# Side chains at the interface of a CobW minibinder

The target is the cobalamin biosynthesis protein CobW from Streptosporangiaceae: MSTPVVLIAGLHATARTAAVEALARQIGYATGLVLHGGDAEDDELSRAVLAHLAPLTPVHRAAEPPEVRGGAVCTAELAERVDPATARLPVDARTEEITTVVWHRLRPLHPARLFDAVDELVTTSVRSRGRFWLATRHERMLAWDAVAGIVSVEDAGPWLAALPQAAWEMVSPARRTAAALEWNEITGDRVQHLVFIGPDLDPGRITALLDSCLLTEAEQQAGPAAWAAYPDPFDPFLALQETV

The starting design is a minibinder of 71 residues: GLTMVFRQRNGYKIKFPDNDVETDVPAEPNTRMTPFVEDKDDYYQVFVTLYKYTGGNVEVEYLTLKVLKKR

Computed backbone of the complex, before any changes:
């Protein structure tokens, strides 16, 4: 069995952007990409966008498509590759027009400040994804997945640091691998790890905006009992996900 | 405002920028959903792509919805 091959027809820069917005998640599922249309300059731009969105996926010309053979694909493994909670996230990168910006922090996020910032963060990038947590829900991993000005937020379950160690054996290998890669002595796998991809991003602005959403040192020192009292605009949409 | 999507027990909820305008998209287990939304005068035109994982394949389903705005 083969994974569907996503074709991006980048005849012009404007058409290329729309195609990426429409197909961004399909690009993540592909085992190979076939680039169709456009001149040499459009091809170069299209390859740059695809390299940022799917850096490990080969890109082929339409005249020289890859040979695709049937074979078994583990559906659960494929889903875990593209799941924002467990997937390997891109690293910082820049080509002429396309930038990938990584924001990685350990401090809690203030739910109301983050909620107010979401619109700007999502509308200034073509794609963003990652995992994060709110001070008001510090035991829960939230998954961020955004394309074209639309953001999805999901409760992806507890952080491994929030579970008794005996329960770790019940967690999928992909989840354990993601946790191990982020692990530190103080917070365990709890992390703010968001990645933004797009043309002409301003890394300084993205970083400053997100940093303004982190708890201040005084807020962090006040501790979880104080954090629980913060108004949380995410809560009505994430209700019924409580562990206690 | 922003369109937001929340994964819930029986599918997905799409919350539109207008207050109190929302819709649900039912989805089976192992399904992931992406919407694409056009903001029209009297309604949101929603194009939904569903990715369903079965037996070594990813199946893609396309749906369209019109979601009336409240006036």

The binder's first strand pairs with a target strand through backbone hydrogen bonds to Val151 and Val153. Nearby, the target offers a largely hydrophobic surface made of Phe115, Val118, Val122 and Phe237. Later binder strands reach target Ile150 and the helices carrying Arg25, Gln26, Tyr29 and Ala79.

All structures and binding effects here come from computation, not experiment. Each mutant carries replacements in the binder and is compared with the working design, the best one so far.

## 1. Val5Glu+Val37Ile

Binder Val5 pairs with the target strand and rests against its Ser152, while Val37 touches target Ile150. With both replaced, the binder is predicted to grip far more loosely than the starting design. No reliable bound structure emerges. A charge within the strand pairing may be costly, but the two effects cannot be separated.

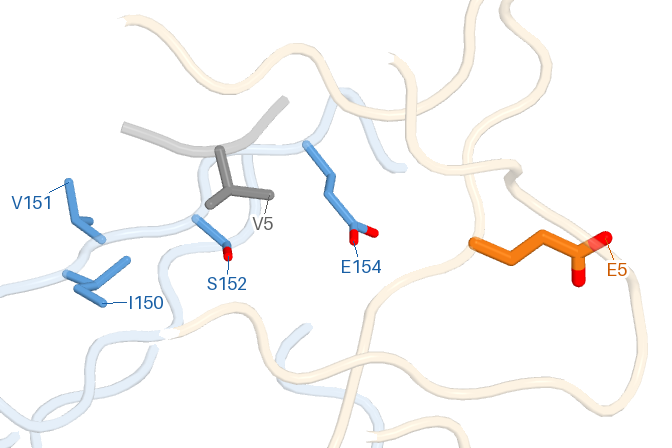
Val5Glu overlaid on the earlier pose near target Ile150, Ser152 and Glu154, with the old side chain gray, the new one orange and target residues blue. Dashes in these pictures mark polar contacts in a single prediction; the discussion ignores those that don't recur across predictions.

## 2. Asn19Asp+Tyr53Phe

Binder Asn19 sits in a loop without lasting target contact. Tyr53, on the fifth strand, hydrogen-bonds to target Tyr29 and also touches Thr75 and Ala79. The binding prediction is a large loss. The mutant adds a negative charge and removes a hydroxyl, and without a dependable pose, neither change can be singled out.

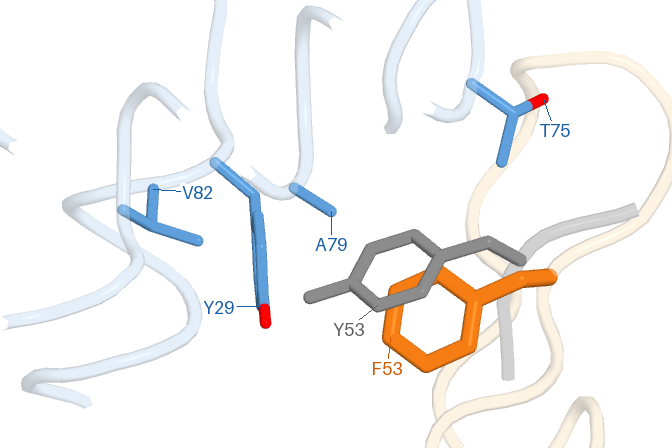
Tyr53Phe overlaid on the earlier pose, beside target Tyr29, Thr75, Ala79 and Val82.

## 3. Val5Gln+Tyr51Ser

Val5 changes again, now with binder Tyr51, which lies against target Arg25 and Gln26. Predicted binding is sharply down, and the binder's placement is uncertain. Both replacements tried at position 5 give up a branched side chain that favors strands, a possible shared cause, though serine also sacrifices an aromatic surface.

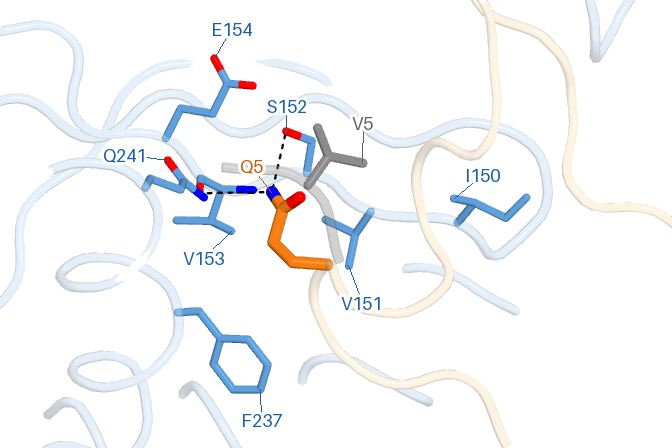
Val5Gln beside the target strand from Ile150 to Glu154.

## 4. Phe36Ile+Thr49Tyr

Binder Phe36 only grazes target Ile150, as Thr49 does target Gln26. In the model, these replacements render the binder less sticky, with no well-defined complex. Such faint original contacts do not explain the loss, although a bulky tyrosine might be hard to accommodate.

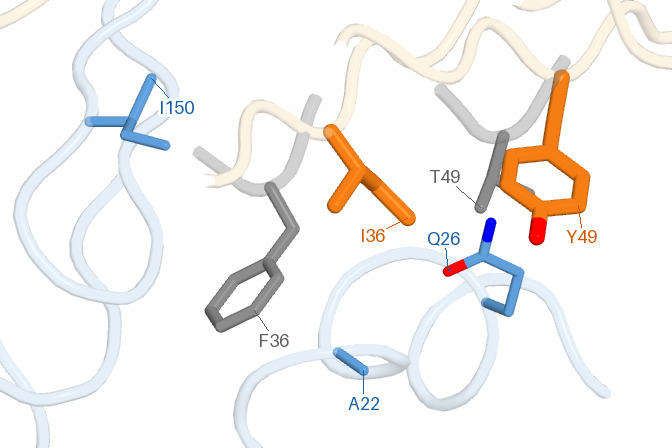
Phe36Ile+Thr49Tyr with target Ala22, Gln26 and Ile150.

## 5. Pro35Asp+Phe36Leu

On the binder's fourth strand, Pro35 rests on target Ile150 and Phe36 brushes it. Computed binding is greatly weakened, so the starting design stays. No trustworthy pose is available, but aspartate would plausibly pay a price for shedding water beside a hydrophobic isoleucine.

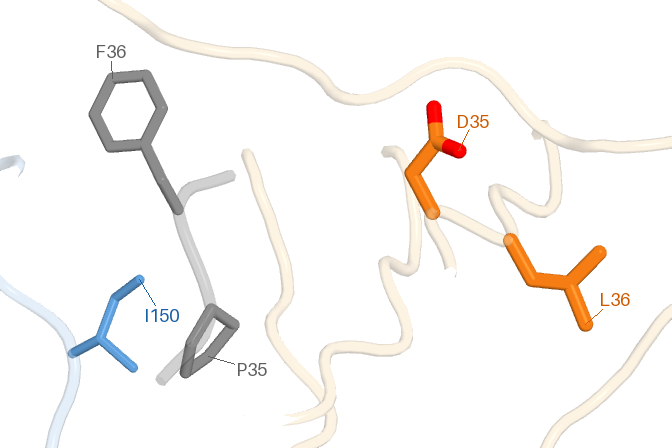
Pro35Asp+Phe36Leu overlaid on the earlier pose, next to target Ile150.

## 6. Lys15Tyr+Val37Leu

Lys15, on the binder's second strand, lies against target Phe237, and Val37 against target Ile150. The predicted effect on binding is a large improvement, and this mutant becomes the working design.

Tyr15 keeps the Phe237 contact, whereas Leu37 has no stable partner. Binder Thr3 gains a backbone hydrogen bond to target Gly149, Met4 reaches target Val118, and Phe6 reaches target Phe234. Binder Leu2 leaves target Gly149 and Val151, and Arg32 loses its salt bridge to target Asp83. Ring-to-ring packing at position 15 is a likely benefit, though this pair does not isolate it.

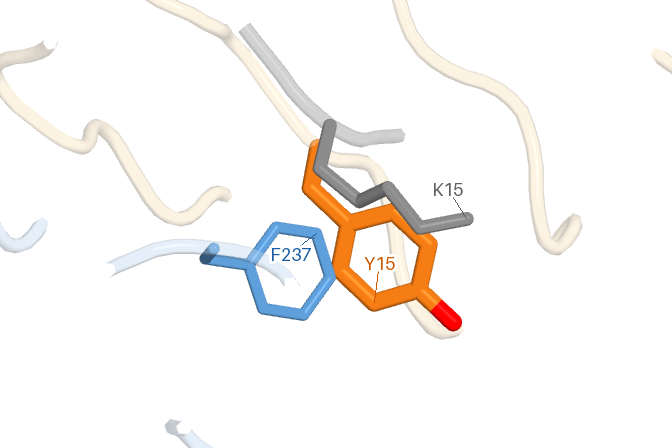
Lys15Tyr beside target Phe237.

## 7. Arg32Gly

In the working design, binder Arg32 forms a salt bridge with target Glu154. Once it becomes glycine, the binder is expected to grip about as tightly as before, and the replacement is not kept. The bridge disappears, as does a contact between binder Arg9 and target Glu242. Water may compete well enough for these charges that pairing them adds little.

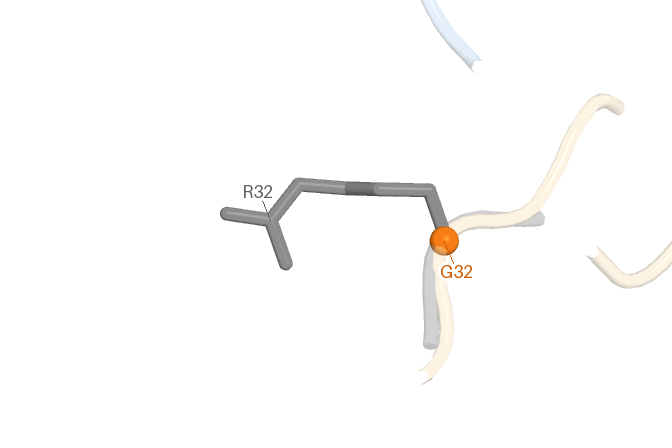
Arg32Gly, with the old binder overlaid on the new pose and no target residue near enough to draw.

## 8. Thr3Val+Met33Leu

Binder Thr3 makes backbone hydrogen bonds to target Gly149 and Val151 and touches Ile150, while binder Met33 has no regular partner. The binding prediction is no change, and the working design stands. Val3 preserves those contacts, probably because it has threonine's shape and backbone pairing needs no hydroxyl. Leu33 skims target Arg25, and binder Arg9 loses a salt bridge to target Glu242.

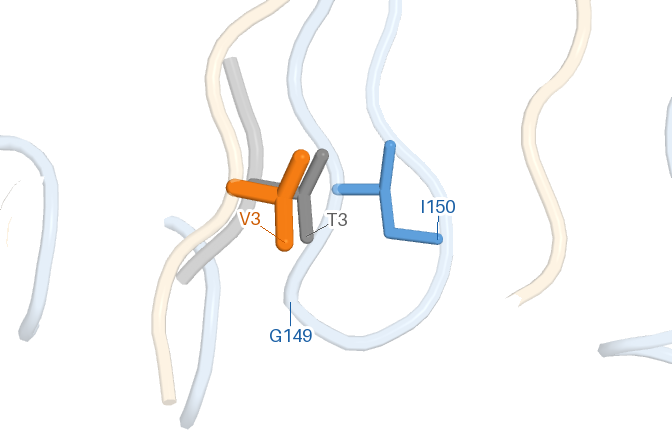
Thr3Val with target Gly149 and Ile150.

## 9. Phe6Leu+Tyr51His

Binder Phe6 nestles among target Val153, Phe234, Phe237 and Leu238, while Tyr51 currently makes no consistent contact. Modelled binding is far down, and no convincing bound arrangement is found. Leucine may be too small to fill the ring's place, although His51 could also contribute.

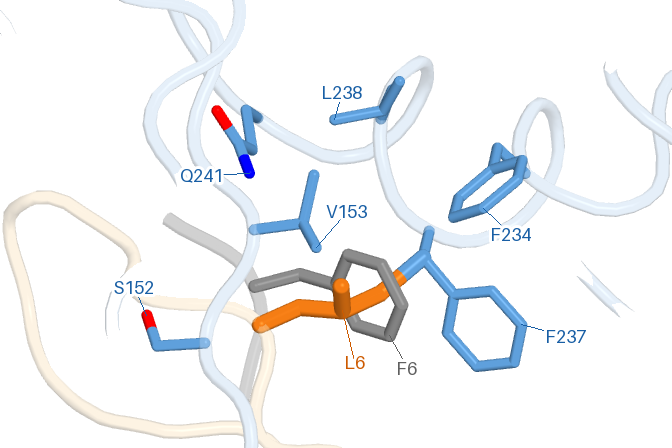
Phe6Leu among target Val153, Phe234, Phe237 and Leu238.

## 10. Leu2Tyr+Arg7Tyr

Binder Leu2 sits against target Val118, Asp119 and Val122. Arg7 touches target Glu154, and its backbone bonds to target Val153 and Gln241. The two tyrosines make the binder less sticky in the prediction. Most contacts survive, but the Val153 bond goes, as does binder Thr3's packing against target Ile150. The rings may disturb the strand pairing, outweighing any relief as binder Asp18 parts from the similarly charged target Asp119.

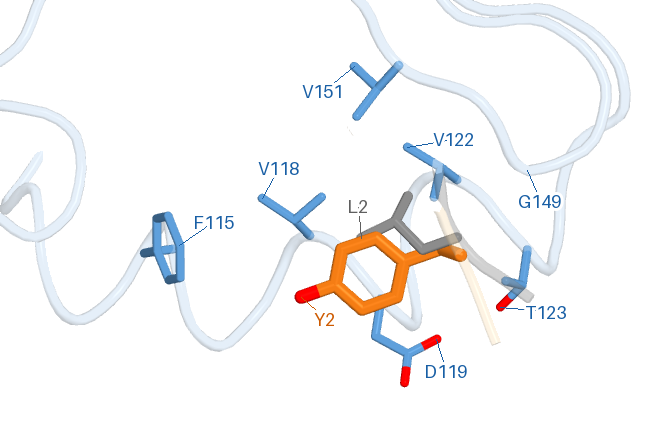
Leu2Tyr near target Val118, Asp119 and Val122.

## 11. Tyr53Phe

Binder Tyr53 now makes only glancing contact with target Tyr29. With its hydroxyl removed, predicted binding improves, and the replacement is carried forward. Phe53 settles against target Tyr29 and Val82, suggesting that this patch prefers a nonpolar ring. The loss in mutant 2 may therefore reflect Asn19Asp, or the earlier setting in which Tyr53 still made a hydrogen bond.

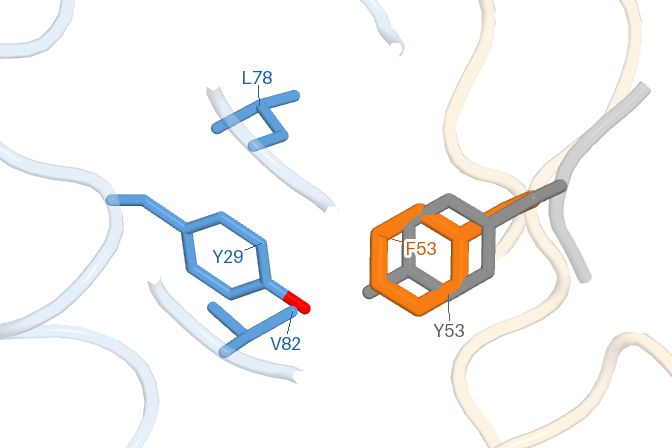
Tyr53Phe with target Tyr29, Leu78 and Val82.

## 12. Tyr15Phe+Arg32Ile

Binder Tyr15 lies on target Phe237, and Arg32 pairs with target Glu154. The computed effect on binding is a reduction. Phe15 retains its partner, but Ile32 meets target Ala22 and Arg25, and the binder shifts. Since glycine is tolerated at position 32, the lost salt bridge is an unlikely cause; the new packing or the missing hydroxyl is more plausible.

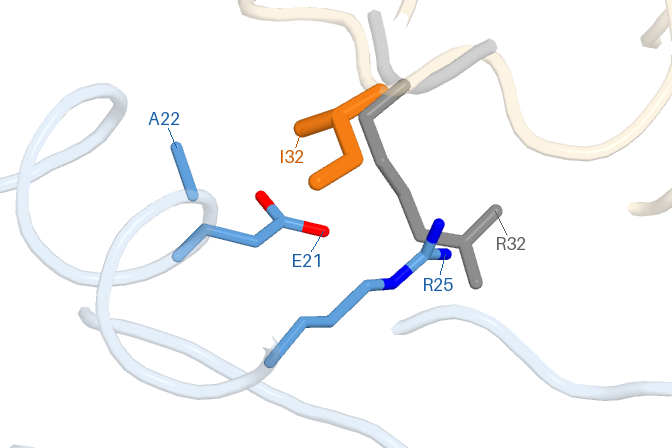
Arg32Ile near target Glu21, Ala22 and Arg25, with the old binder overlaid on the new pose.

## 13. Leu2Arg+Tyr51Glu

Binder Leu2 covers target Val118, Asp119 and Val122, and Tyr51 now leans on target Tyr29. Once both are charged, the binder is predicted to hold far more loosely. Yet Arg2 forms a salt bridge and a backbone hydrogen bond with target Asp119, and Glu51 hydrogen-bonds to target Gln26 and Tyr29. These polar gains probably fail to repay the lost packing on both valines and the cost of stripping water from charges.

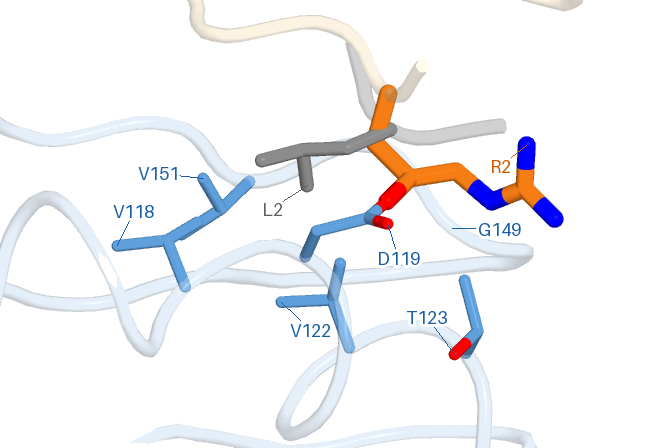
Leu2Arg beside target Val118, Asp119 and Val122.

## 14. Leu2Lys+Pro35Val

Leu2, on that same helical patch, changes together with binder Pro35, which touches target Ile150. The prediction for binding is a loss. Val35 keeps its neighbor, while Lys2 holds target Asp119 and Val122 but lets go of Val118. Poorer hydrophobic coverage at position 2 is again a reasonable suspect.

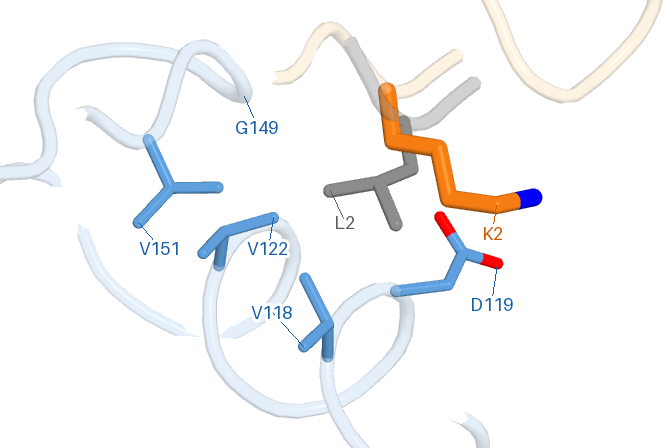
Leu2Lys with target Val118, Asp119 and Val122.

## 15. Tyr15Ser

Binder Tyr15, resting against target Phe237, is replaced on its own. Predicted binding falls steeply. Ser15 scarcely reaches Phe237, and binder Met4 loses target Val118. This single change shows that position 15 matters in the model, probably because a large ring both covers Phe237 and steadies the neighboring strand.

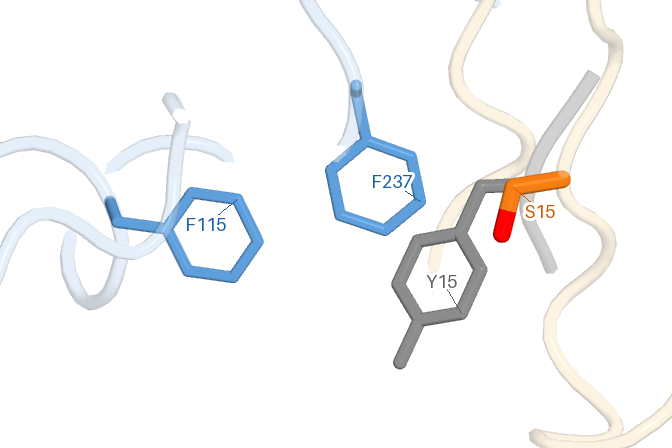
Tyr15Ser with target Phe115 and Phe237.

## 16. Met33Leu+Leu37Val

Binder Met33 has no lasting target contact, and Leu37 just brushes target Ile150. The pair renders the modelled binder stickier, and both replacements enter the working design. Val37, the starting residue, packs against Ile150 again, while Leu33 finds no steady partner. Valine's fit and preference for strands seem the likelier explanation, especially as Met33Leu is also part of the neutral mutant 8, but neither replacement is tested alone.

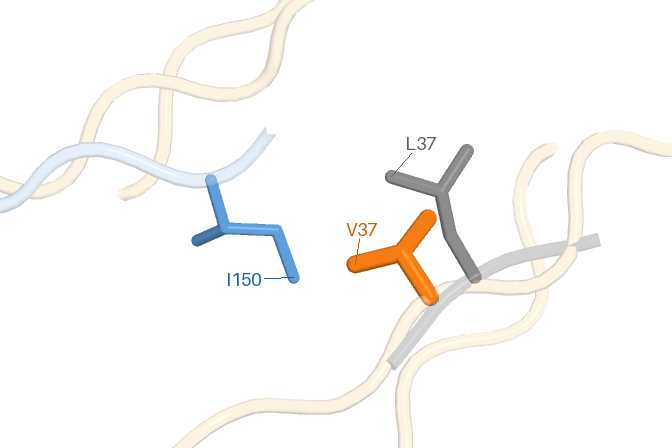
Leu37Val next to target Ile150.

## 17. Pro35Val+Phe36Glu

Binder Pro35 sits against target Ile150, which Phe36 touches only lightly. Computed binding is essentially unchanged, so neither replacement is kept. Val35 maintains the packing and Glu36 forms a salt bridge with target Arg25, while binder Phe6 loses target Leu238. The gain and loss may cancel, or both may be small.

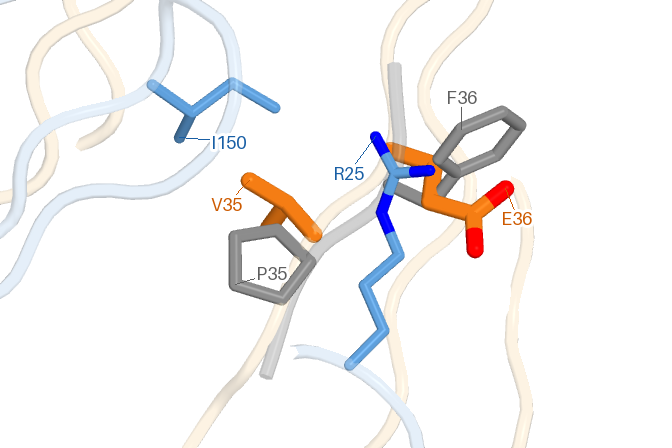
Pro35Val+Phe36Glu with target Arg25 and Ile150.

## 18. Phe6Met+Arg9Glu

Binder Phe6 contacts target Val153, Phe234, Phe237 and Leu238, and the loop residue Arg9 shares a backbone hydrogen bond with target Leu240. The expected effect on binding is a large reduction. Met6 retains only Phe237, Glu9 hardly meets Leu240, and binder Pro35 leaves target Ile150. New contacts from binder Thr49 to target Gln26 and from Phe53 to target Val82 do not compensate. As in mutant 9, losing the ring is a likely cause, though again it is not the only change.

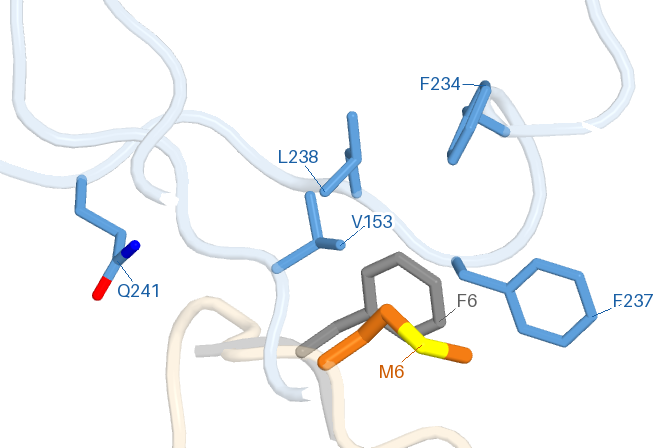
Phe6Met among target Val153, Phe234, Phe237 and Leu238.

## What this target wants from a binder

The best design overall is mutant 16, which differs from the start by Lys15Tyr+Met33Leu+Tyr53Phe and is predicted to bind far better, with a confidently modelled interface.

Its sequence is: GLTMVFRQRNGYKIYFPDNDVETDVPAEPNTRLTPFVEDKDDYYQVFVTLYKFTGGNVEVEYLTLKVLKKR

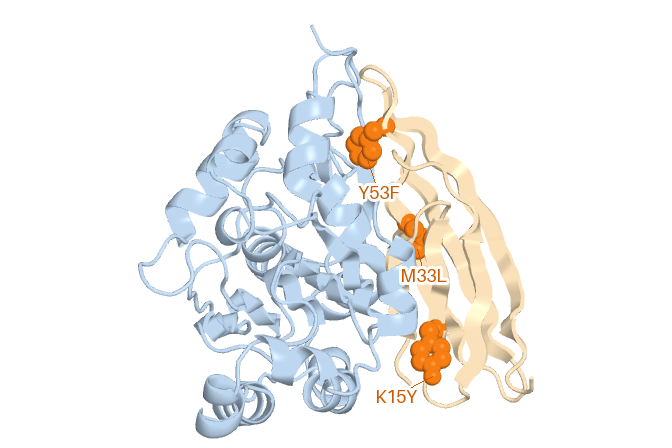
The whole final complex, with the target pale blue, the binder pale orange and side chains that differ from the start as orange spheres.

The predictions favor a binder strand whose backbone, at positions 3 and 5, pairs with target Gly149, Val151 and Val153. Threonine or valine serves at position 3, and valine is the best supported at 5. Hydrophobic side chains surround this pairing: binder Leu2 and Met4 against the target helix around Val118, Phe6 among target Val153, Phe234, Phe237 and Leu238, and Tyr15 on target Phe237.

Farther along the binder, they favor compact nonpolar residues over target Ile150, with proline or valine at 35 and valine at 37. Phenylalanine suits position 53, where it ends up against target Leu78 and Ala79. Among these preferences, only Tyr15 and Phe53 rest on single replacements; the others are inferred from pairs.

The predictions argue against shrinking Tyr15 and, less directly, against removing the ring at position 6, replacing Tyr51, or putting charge at binder positions 2, 5 and 35. Salt bridges come and go with little apparent benefit, so the models favor preserving strand pairing and hydrophobic packing over trading them for charge pairs.